Scientist: The target is bacterial Stage 0 sporulation protein A homolog.

Target sequence: MESIRILMAEDDDVDAMAIQRGFREAKILNEFVRAKDGIEALEIMRGQNGHKTIAPPYVVLLDLNMPRMDGFAFLDELRQDEKLQQMVVFVLTTSKDDEDRMRAYSKCIAGYIVKSEAGKGFANLIAMLDYYWRIVILP

Starting binder: MSEEEEEELSEEELERRKELFREFLELARRFLKRNKDEREAIAAAVKYLSRQLIIKLAGLNSEFKDFAEEKTEDFLEEVEAEQ

All structures and binding effects here are model predictions, and experiments might show otherwise.

The first round makes the binder edits Asn35His and Gln52Asn. Asn35, in a loop, grazes target Asn124, and Gln52, in helix 2, rests against target Tyr132. What happens to predicted binding?

Colleague: It is impaired, so the starting design remains the current lead. No reliable pose emerges. The shorter Asn52 may lose touch with the tyrosine, but neither edit is isolated.

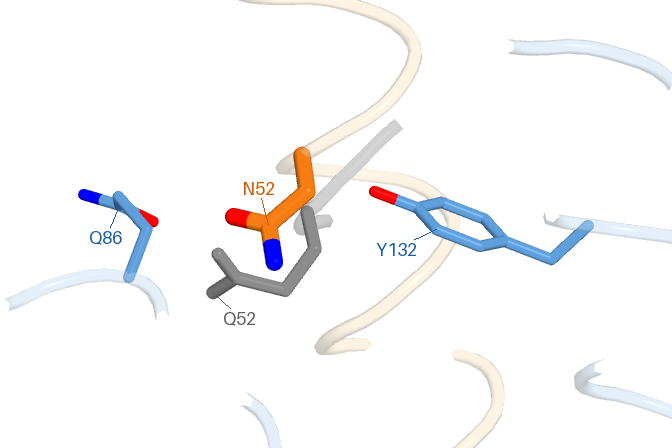
Gln52Asn near target Gln86 and Tyr132, with the old side chain gray, the new one orange and target residues blue. Each close-up shows one of several predicted models, with close polar atoms joined by dashes; the text counts only contacts that most of the models share.

Scientist: Next come Phe24Met, Phe31Leu and Glu38Gln. In helix 1, Phe24 touches target Met128 and Tyr131, and Phe31 touches Asn124, Ala127 and Met128. Loop residue Glu38 hydrogen-bonds to Asn124. Is predicted binding worse?

Colleague: No, it is better, and all three carry forward. Met24 and Gln38 keep those contacts, while Leu31 retains only target Asn124. Binder Asn35 gains a hydrogen bond to target Lys120, and binder Glu23 loses one to Tyr131. Flexible, nonaromatic side chains may fit more easily here.

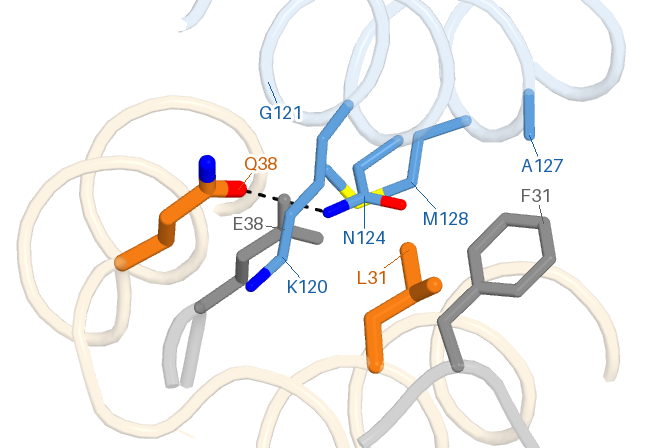
Phe31Leu and Glu38Gln near target Lys120, Asn124, Ala127 and Met128.

Scientist: Now Leu20Gln, Tyr48Asn and Ile55Asn. Leu20 lies against target Tyr131, Arg134 and Ile135. Tyr48 covers target Val88 and Cys108 through Ala110, and hydrogen-bonds to the Met87 backbone. Ile55 brushes target Gln86. Might we expect poorer binding?

Colleague: Yes, far poorer binding is expected, with no dependable pose. Polar amides probably cover these largely hydrophobic patches badly.

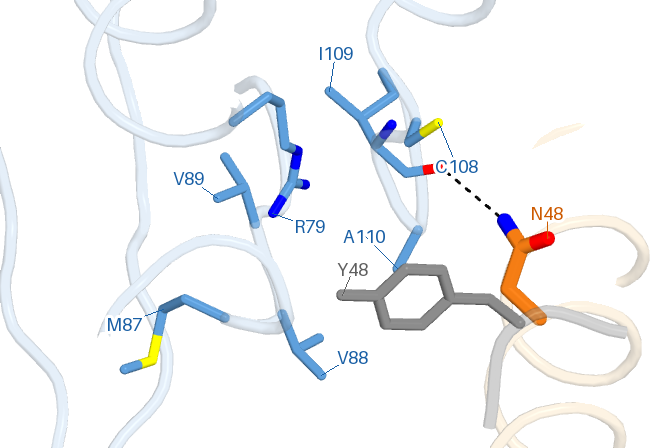
Tyr48Asn near target Met87, Val88 and Cys108 through Ala110.

Scientist: Consider Arg17Tyr with Leu49Val. Arg17 touches target Ile135 and Leu138 and hydrogen-bonds to their backbone. Leu49 meets target Met128, Leu129 and Tyr132. Is predicted affinity gained or lost?

Colleague: Much is lost, and the placement becomes uncertain. Tyrosine may not reproduce the backbone bonds, or valine may fall short of the hydrophobic surface.

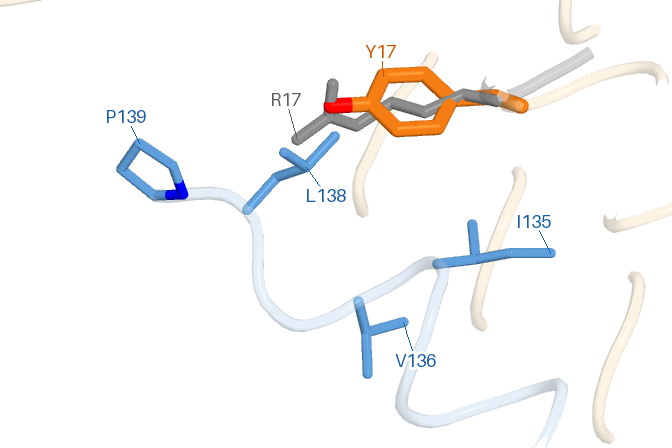
Arg17Tyr near target Ile135, Leu138 and Pro139.

Scientist: Gln52 touches target Tyr132, and Leu53 touches Tyr132 and Ile135. True or false: with Gln52Ser and Leu53Ile, modelled binding falls below the current lead's.

Colleague: False; it is modelled to bind better, and both edits stay. Ser52 adds a hydrogen bond to target Tyr132, and Ile53 also reaches Val136. Binder Leu31 regains target Met128, while binder Leu20 loses Leu138. The hydroxyl and added packing plausibly help, so shortening position 52 is not necessarily harmful.

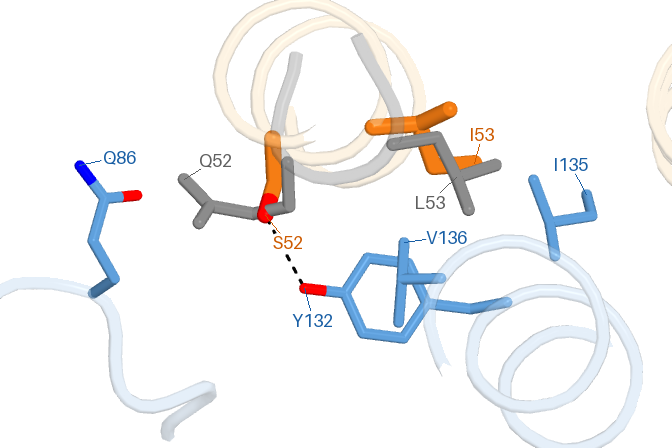
Gln52Ser and Leu53Ile near target Tyr132, Ile135 and Val136.

Scientist: Take Glu23Arg and Asp37Glu. Glu23 leans on target Tyr131, and loop residue Asp37 forms a salt bridge with target Lys120. Is the predicted binder stronger or weaker?

Colleague: Neither; it is about equivalent and isn't kept. Both contacts persist, presumably because arginine also has a long stem for the ring, and glutamate preserves the negative charge.

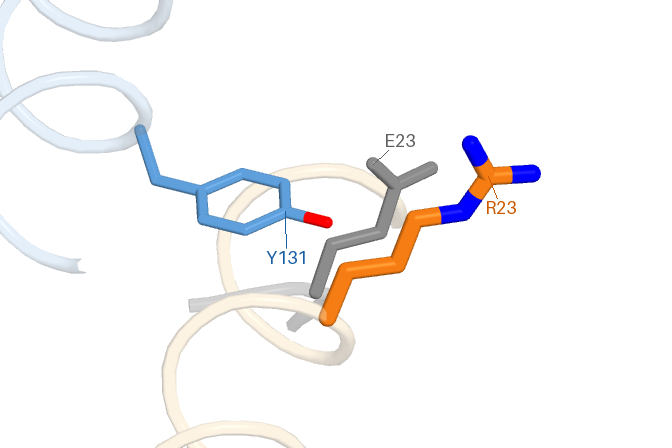
Glu23Arg beside target Tyr131.

Scientist: What does Arg17Gln alone do to computed binding? Arg17 currently hydrogen-bonds to the target's Ile135 backbone and touches Leu138.

Colleague: It leaves it essentially unchanged, so arginine stays. Gln17 keeps the bond but loses target Leu138, suggesting that positive charge is dispensable here.

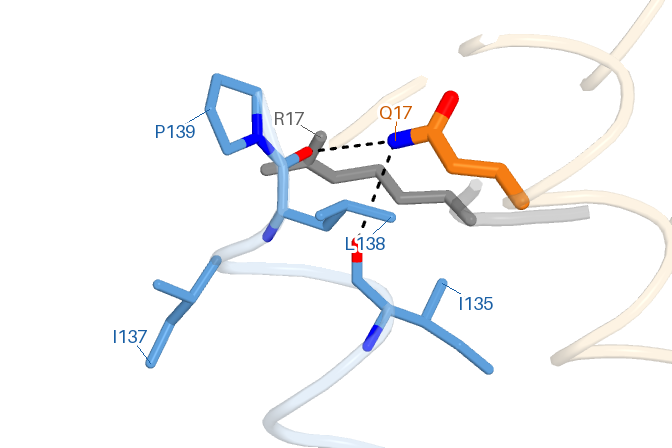
Arg17Gln near target Ile135 and Leu138.

Scientist: Ala28, in helix 1, only skims target Met128. Is Ala28Gln predicted to bind worse than the current lead?

Colleague: Yes, worse. Gln28 still only skims it, while binder Leu27 and Leu31 lose Met128, and binder Asn35 loses a hydrogen bond to target Asn124. The extra bulk may displace its neighbors.

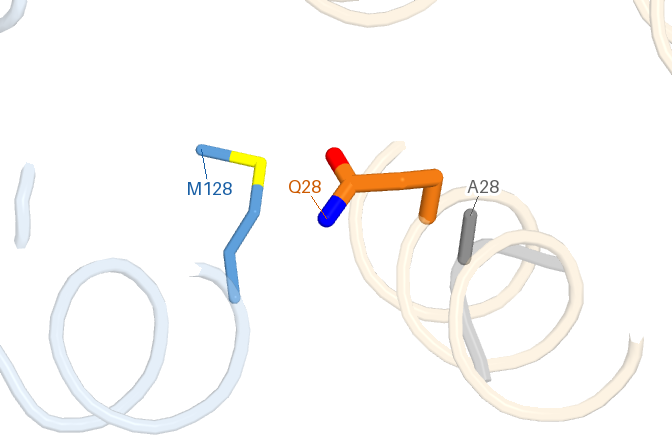
Ala28Gln beside target Met128.

Scientist: Ala41, in helix 2, lightly contacts target Tyr112 and Leu125. Might Ala41Val be expected to bind more poorly?

Colleague: No; it should bind better, and it becomes the current lead. Val41 settles against target Leu125, and binder Lys56 gains a hydrogen bond to Tyr132. Valine probably fills hydrophobic space that alanine leaves empty.

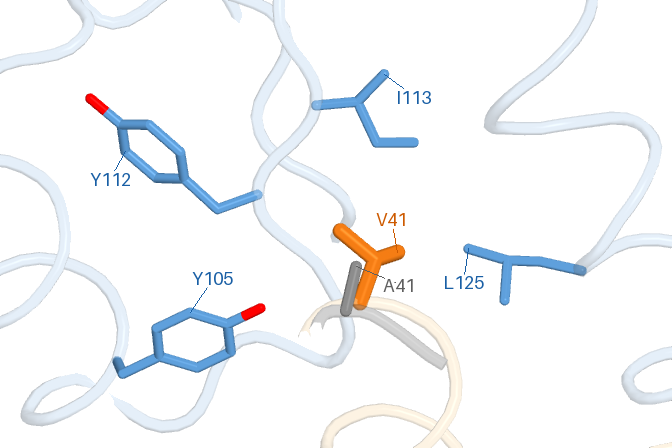
Ala41Val near target Tyr112, Ile113 and Leu125.

Scientist: Next are Glu23Leu and Asn35Val. Glu23 now both touches and hydrogen-bonds to target Tyr131, and Asn35 hydrogen-bonds to target Asn124. Does predicted affinity rise or fall?

Colleague: It falls sharply, with no trustworthy pose. Neither new side chain can hydrogen-bond, which may explain it, though their effects can't be separated.

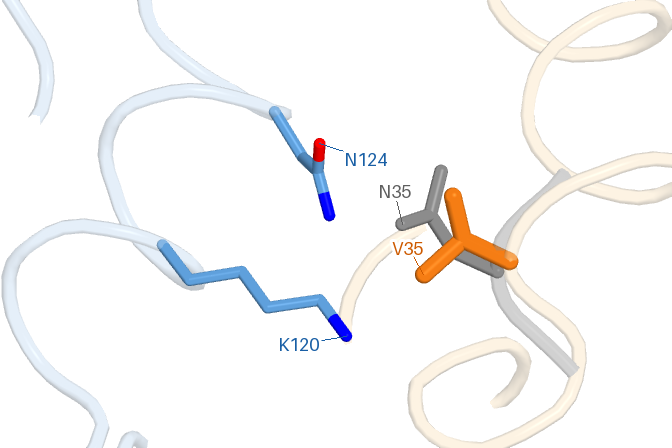
Asn35Val, overlaid on the earlier design's pose, near target Lys120 and Asn124.

Scientist: Arg17 now bonds to the backbone of target Ile135 and Ile137 and touches Ile135 and Leu138. Leu31 touches target Asn124 and Met128. True or false: Arg17Lys with Leu31Ile lowers predicted binding.

Colleague: False; it binds about as well in the model, and the current lead stands. Lys17 keeps the bonds without the packing, and Ile31 keeps its partners. Target Met128 trades binder Met24 for Ile42, while binder Asn35 and Lys56 lose hydrogen bonds. These similar side chains seem adequate substitutes.

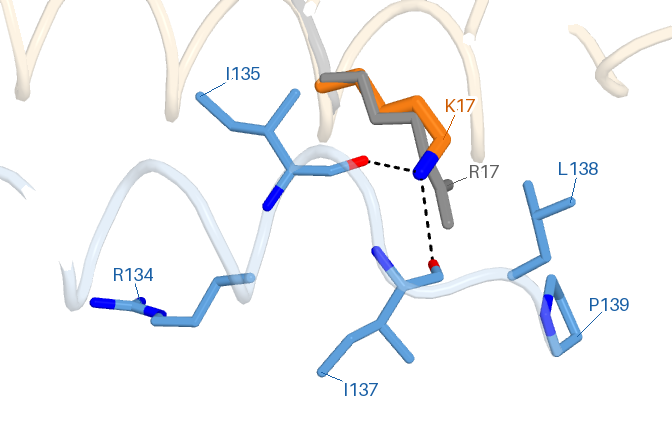
Arg17Lys near target Ile135, Ile137 and Leu138.

Scientist: Ala45, in helix 2, grazes target Ala110, Leu125 and Met128. Does Ala45Val make a stronger or weaker predicted binder?

Colleague: Neither, so alanine stays. Val45 presses against target Phe90, Leu125 and Met128, but binder Val46 loses Met128, perhaps cancelling the gain.

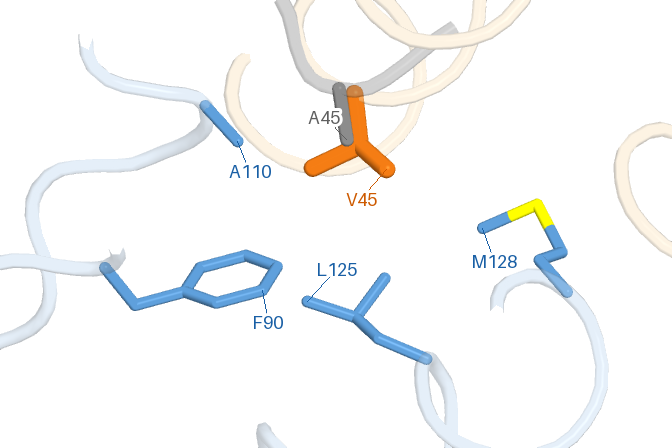
Ala45Val among target Phe90, Ala110, Leu125 and Met128.

Scientist: Leu20 contacts target Tyr131, Arg134 and Ile135, and Met24 contacts Met128 and Tyr131. What do Leu20Phe and Met24Val do to modelled binding?

Colleague: They impair it severely, leaving no convincing pose. A rigid ring may crowd the target helix, or the short valine may leave a gap.

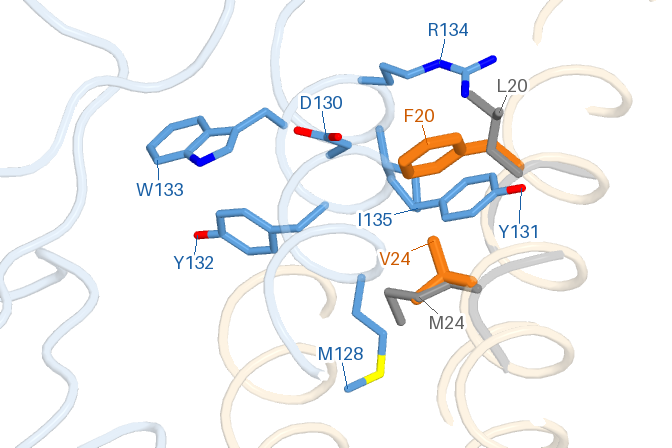
Leu20Phe and Met24Val, overlaid on the earlier design's pose, near target Met128, Tyr131, Arg134 and Ile135.

Scientist: Now Glu6Arg, Glu7Ala and Ala44Val. Both loop glutamates lack lasting target contacts, and Ala44 touches target Tyr105. Is predicted binding worse?

Colleague: No, it is about equivalent, and none is adopted. Positions 6 and 7 still make no lasting contact, and Val44 finds no new partner, which may explain the tie. Binder Leu49 loses target Met128.

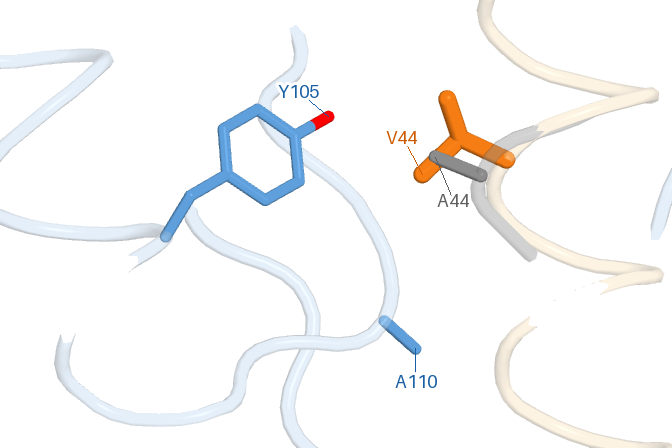
Ala44Val near target Tyr105 and Ala110.

Scientist: Then Val41Leu and Tyr48His. Val41 touches target Leu125, and Tyr48 covers target Val88 and Cys108 through Ala110. Should we expect poorer binding?

Colleague: No; better binding is expected, and both carry forward. Leu41 additionally reaches target Gly111, Ile113 and Gly121. His48 keeps the ring packing and hydrogen-bonds to the target's Cys108 and Ile109 backbone. Binder Leu49 gains target Val88, while binder Lys56 loses its Tyr132 bond. Fuller filling and a polar ring could both contribute.

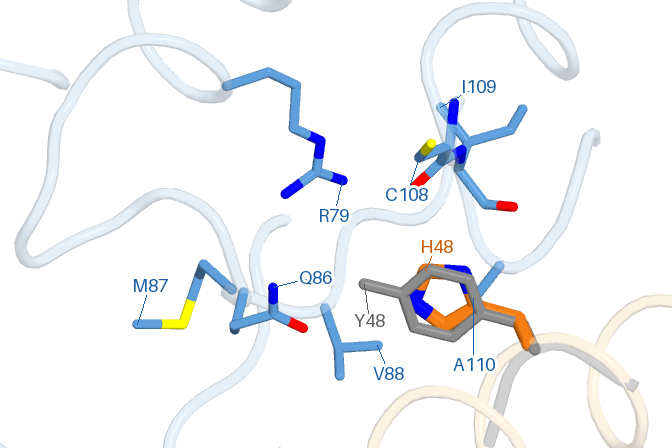
Tyr48His near target Val88, Cys108, Ile109 and Ala110.

Scientist: Consider Asn35His with Ala45Val. Asn35 hydrogen-bonds to target Asn124. Ala45 touches target Leu125 and shares a backbone hydrogen bond with Ala110. Is predicted affinity gained or lost?

Colleague: Neither; it is roughly conserved, so the current lead stays. His35 bonds to and rests on target Asn124. Val45 contacts target Phe90, Leu125 and Met128 but lacks the backbone bond. Binder Asp37, Leu41 and Val46 lose target Lys120, Gly121 and Met128, respectively. Gains and losses apparently balance.

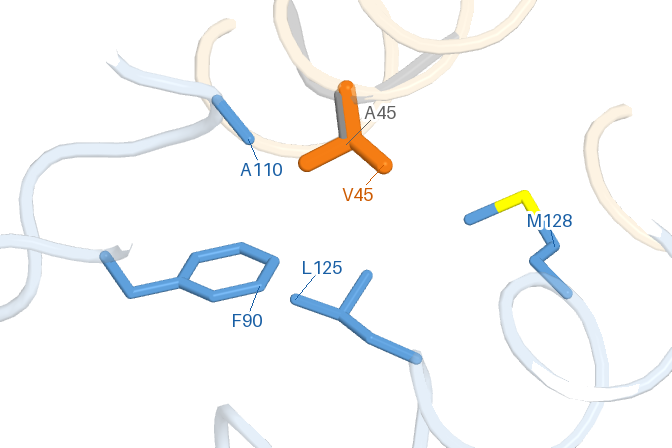
Ala45Val near target Phe90, Ala110, Leu125 and Met128.

Scientist: Which design is best overall?

Colleague: The one combining Phe24Met, Phe31Leu, Glu38Gln, Ala41Leu, Tyr48His, Gln52Ser and Leu53Ile. It is predicted to bind far better than the start, with a confidently modelled interface.

Final binder: MSEEEEEELSEEELERRKELFREMLELARRLLKRNKDQRELIAAAVKHLSRSIIIKLAGLNSEFKDFAEEKTEDFLEEVEAEQ

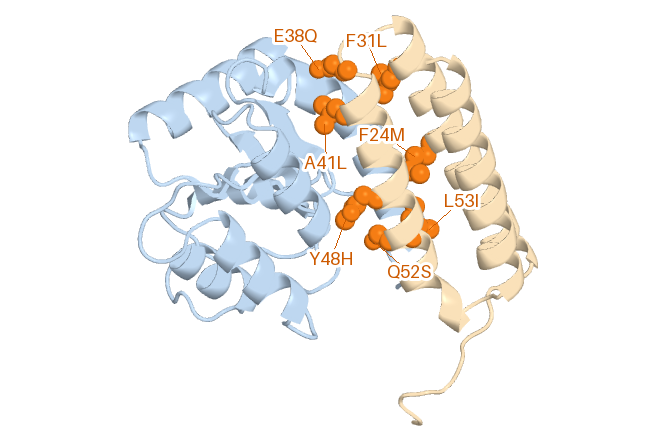
The final complex, with the target pale blue, the binder pale orange and side chains that differ from the start as orange spheres.

Scientist: What does this target want from a binder?

Colleague: The predictions favor hydrophobic coverage of the target helix from Leu125 to Val136, supplied by binder Leu20, Met24, Leu27, Leu31, Leu41, Leu49 and Ile53. Position 41 benefits from a hydrophobe larger than alanine, whereas valine adds nothing evident at 44 or 45. Position 48 suits a ring that can also bond to the target's backbone.

Around that core, they favor a hydrogen-bond donor at binder position 17, serine at 52 for target Tyr132, polar residues at 23 for Tyr131 and at 35 and 38 for Asn124, and acids at 37 and 40 for Lys120 and Arg101.

They disfavor glutamine's bulk at 28. More tentatively, since these edits come in groups, avoid tyrosine at 17, glutamine or phenylalanine at 20, valine at 24 or 49, asparagine at 48 or 52, and hydrophobic replacements at 23 and 35.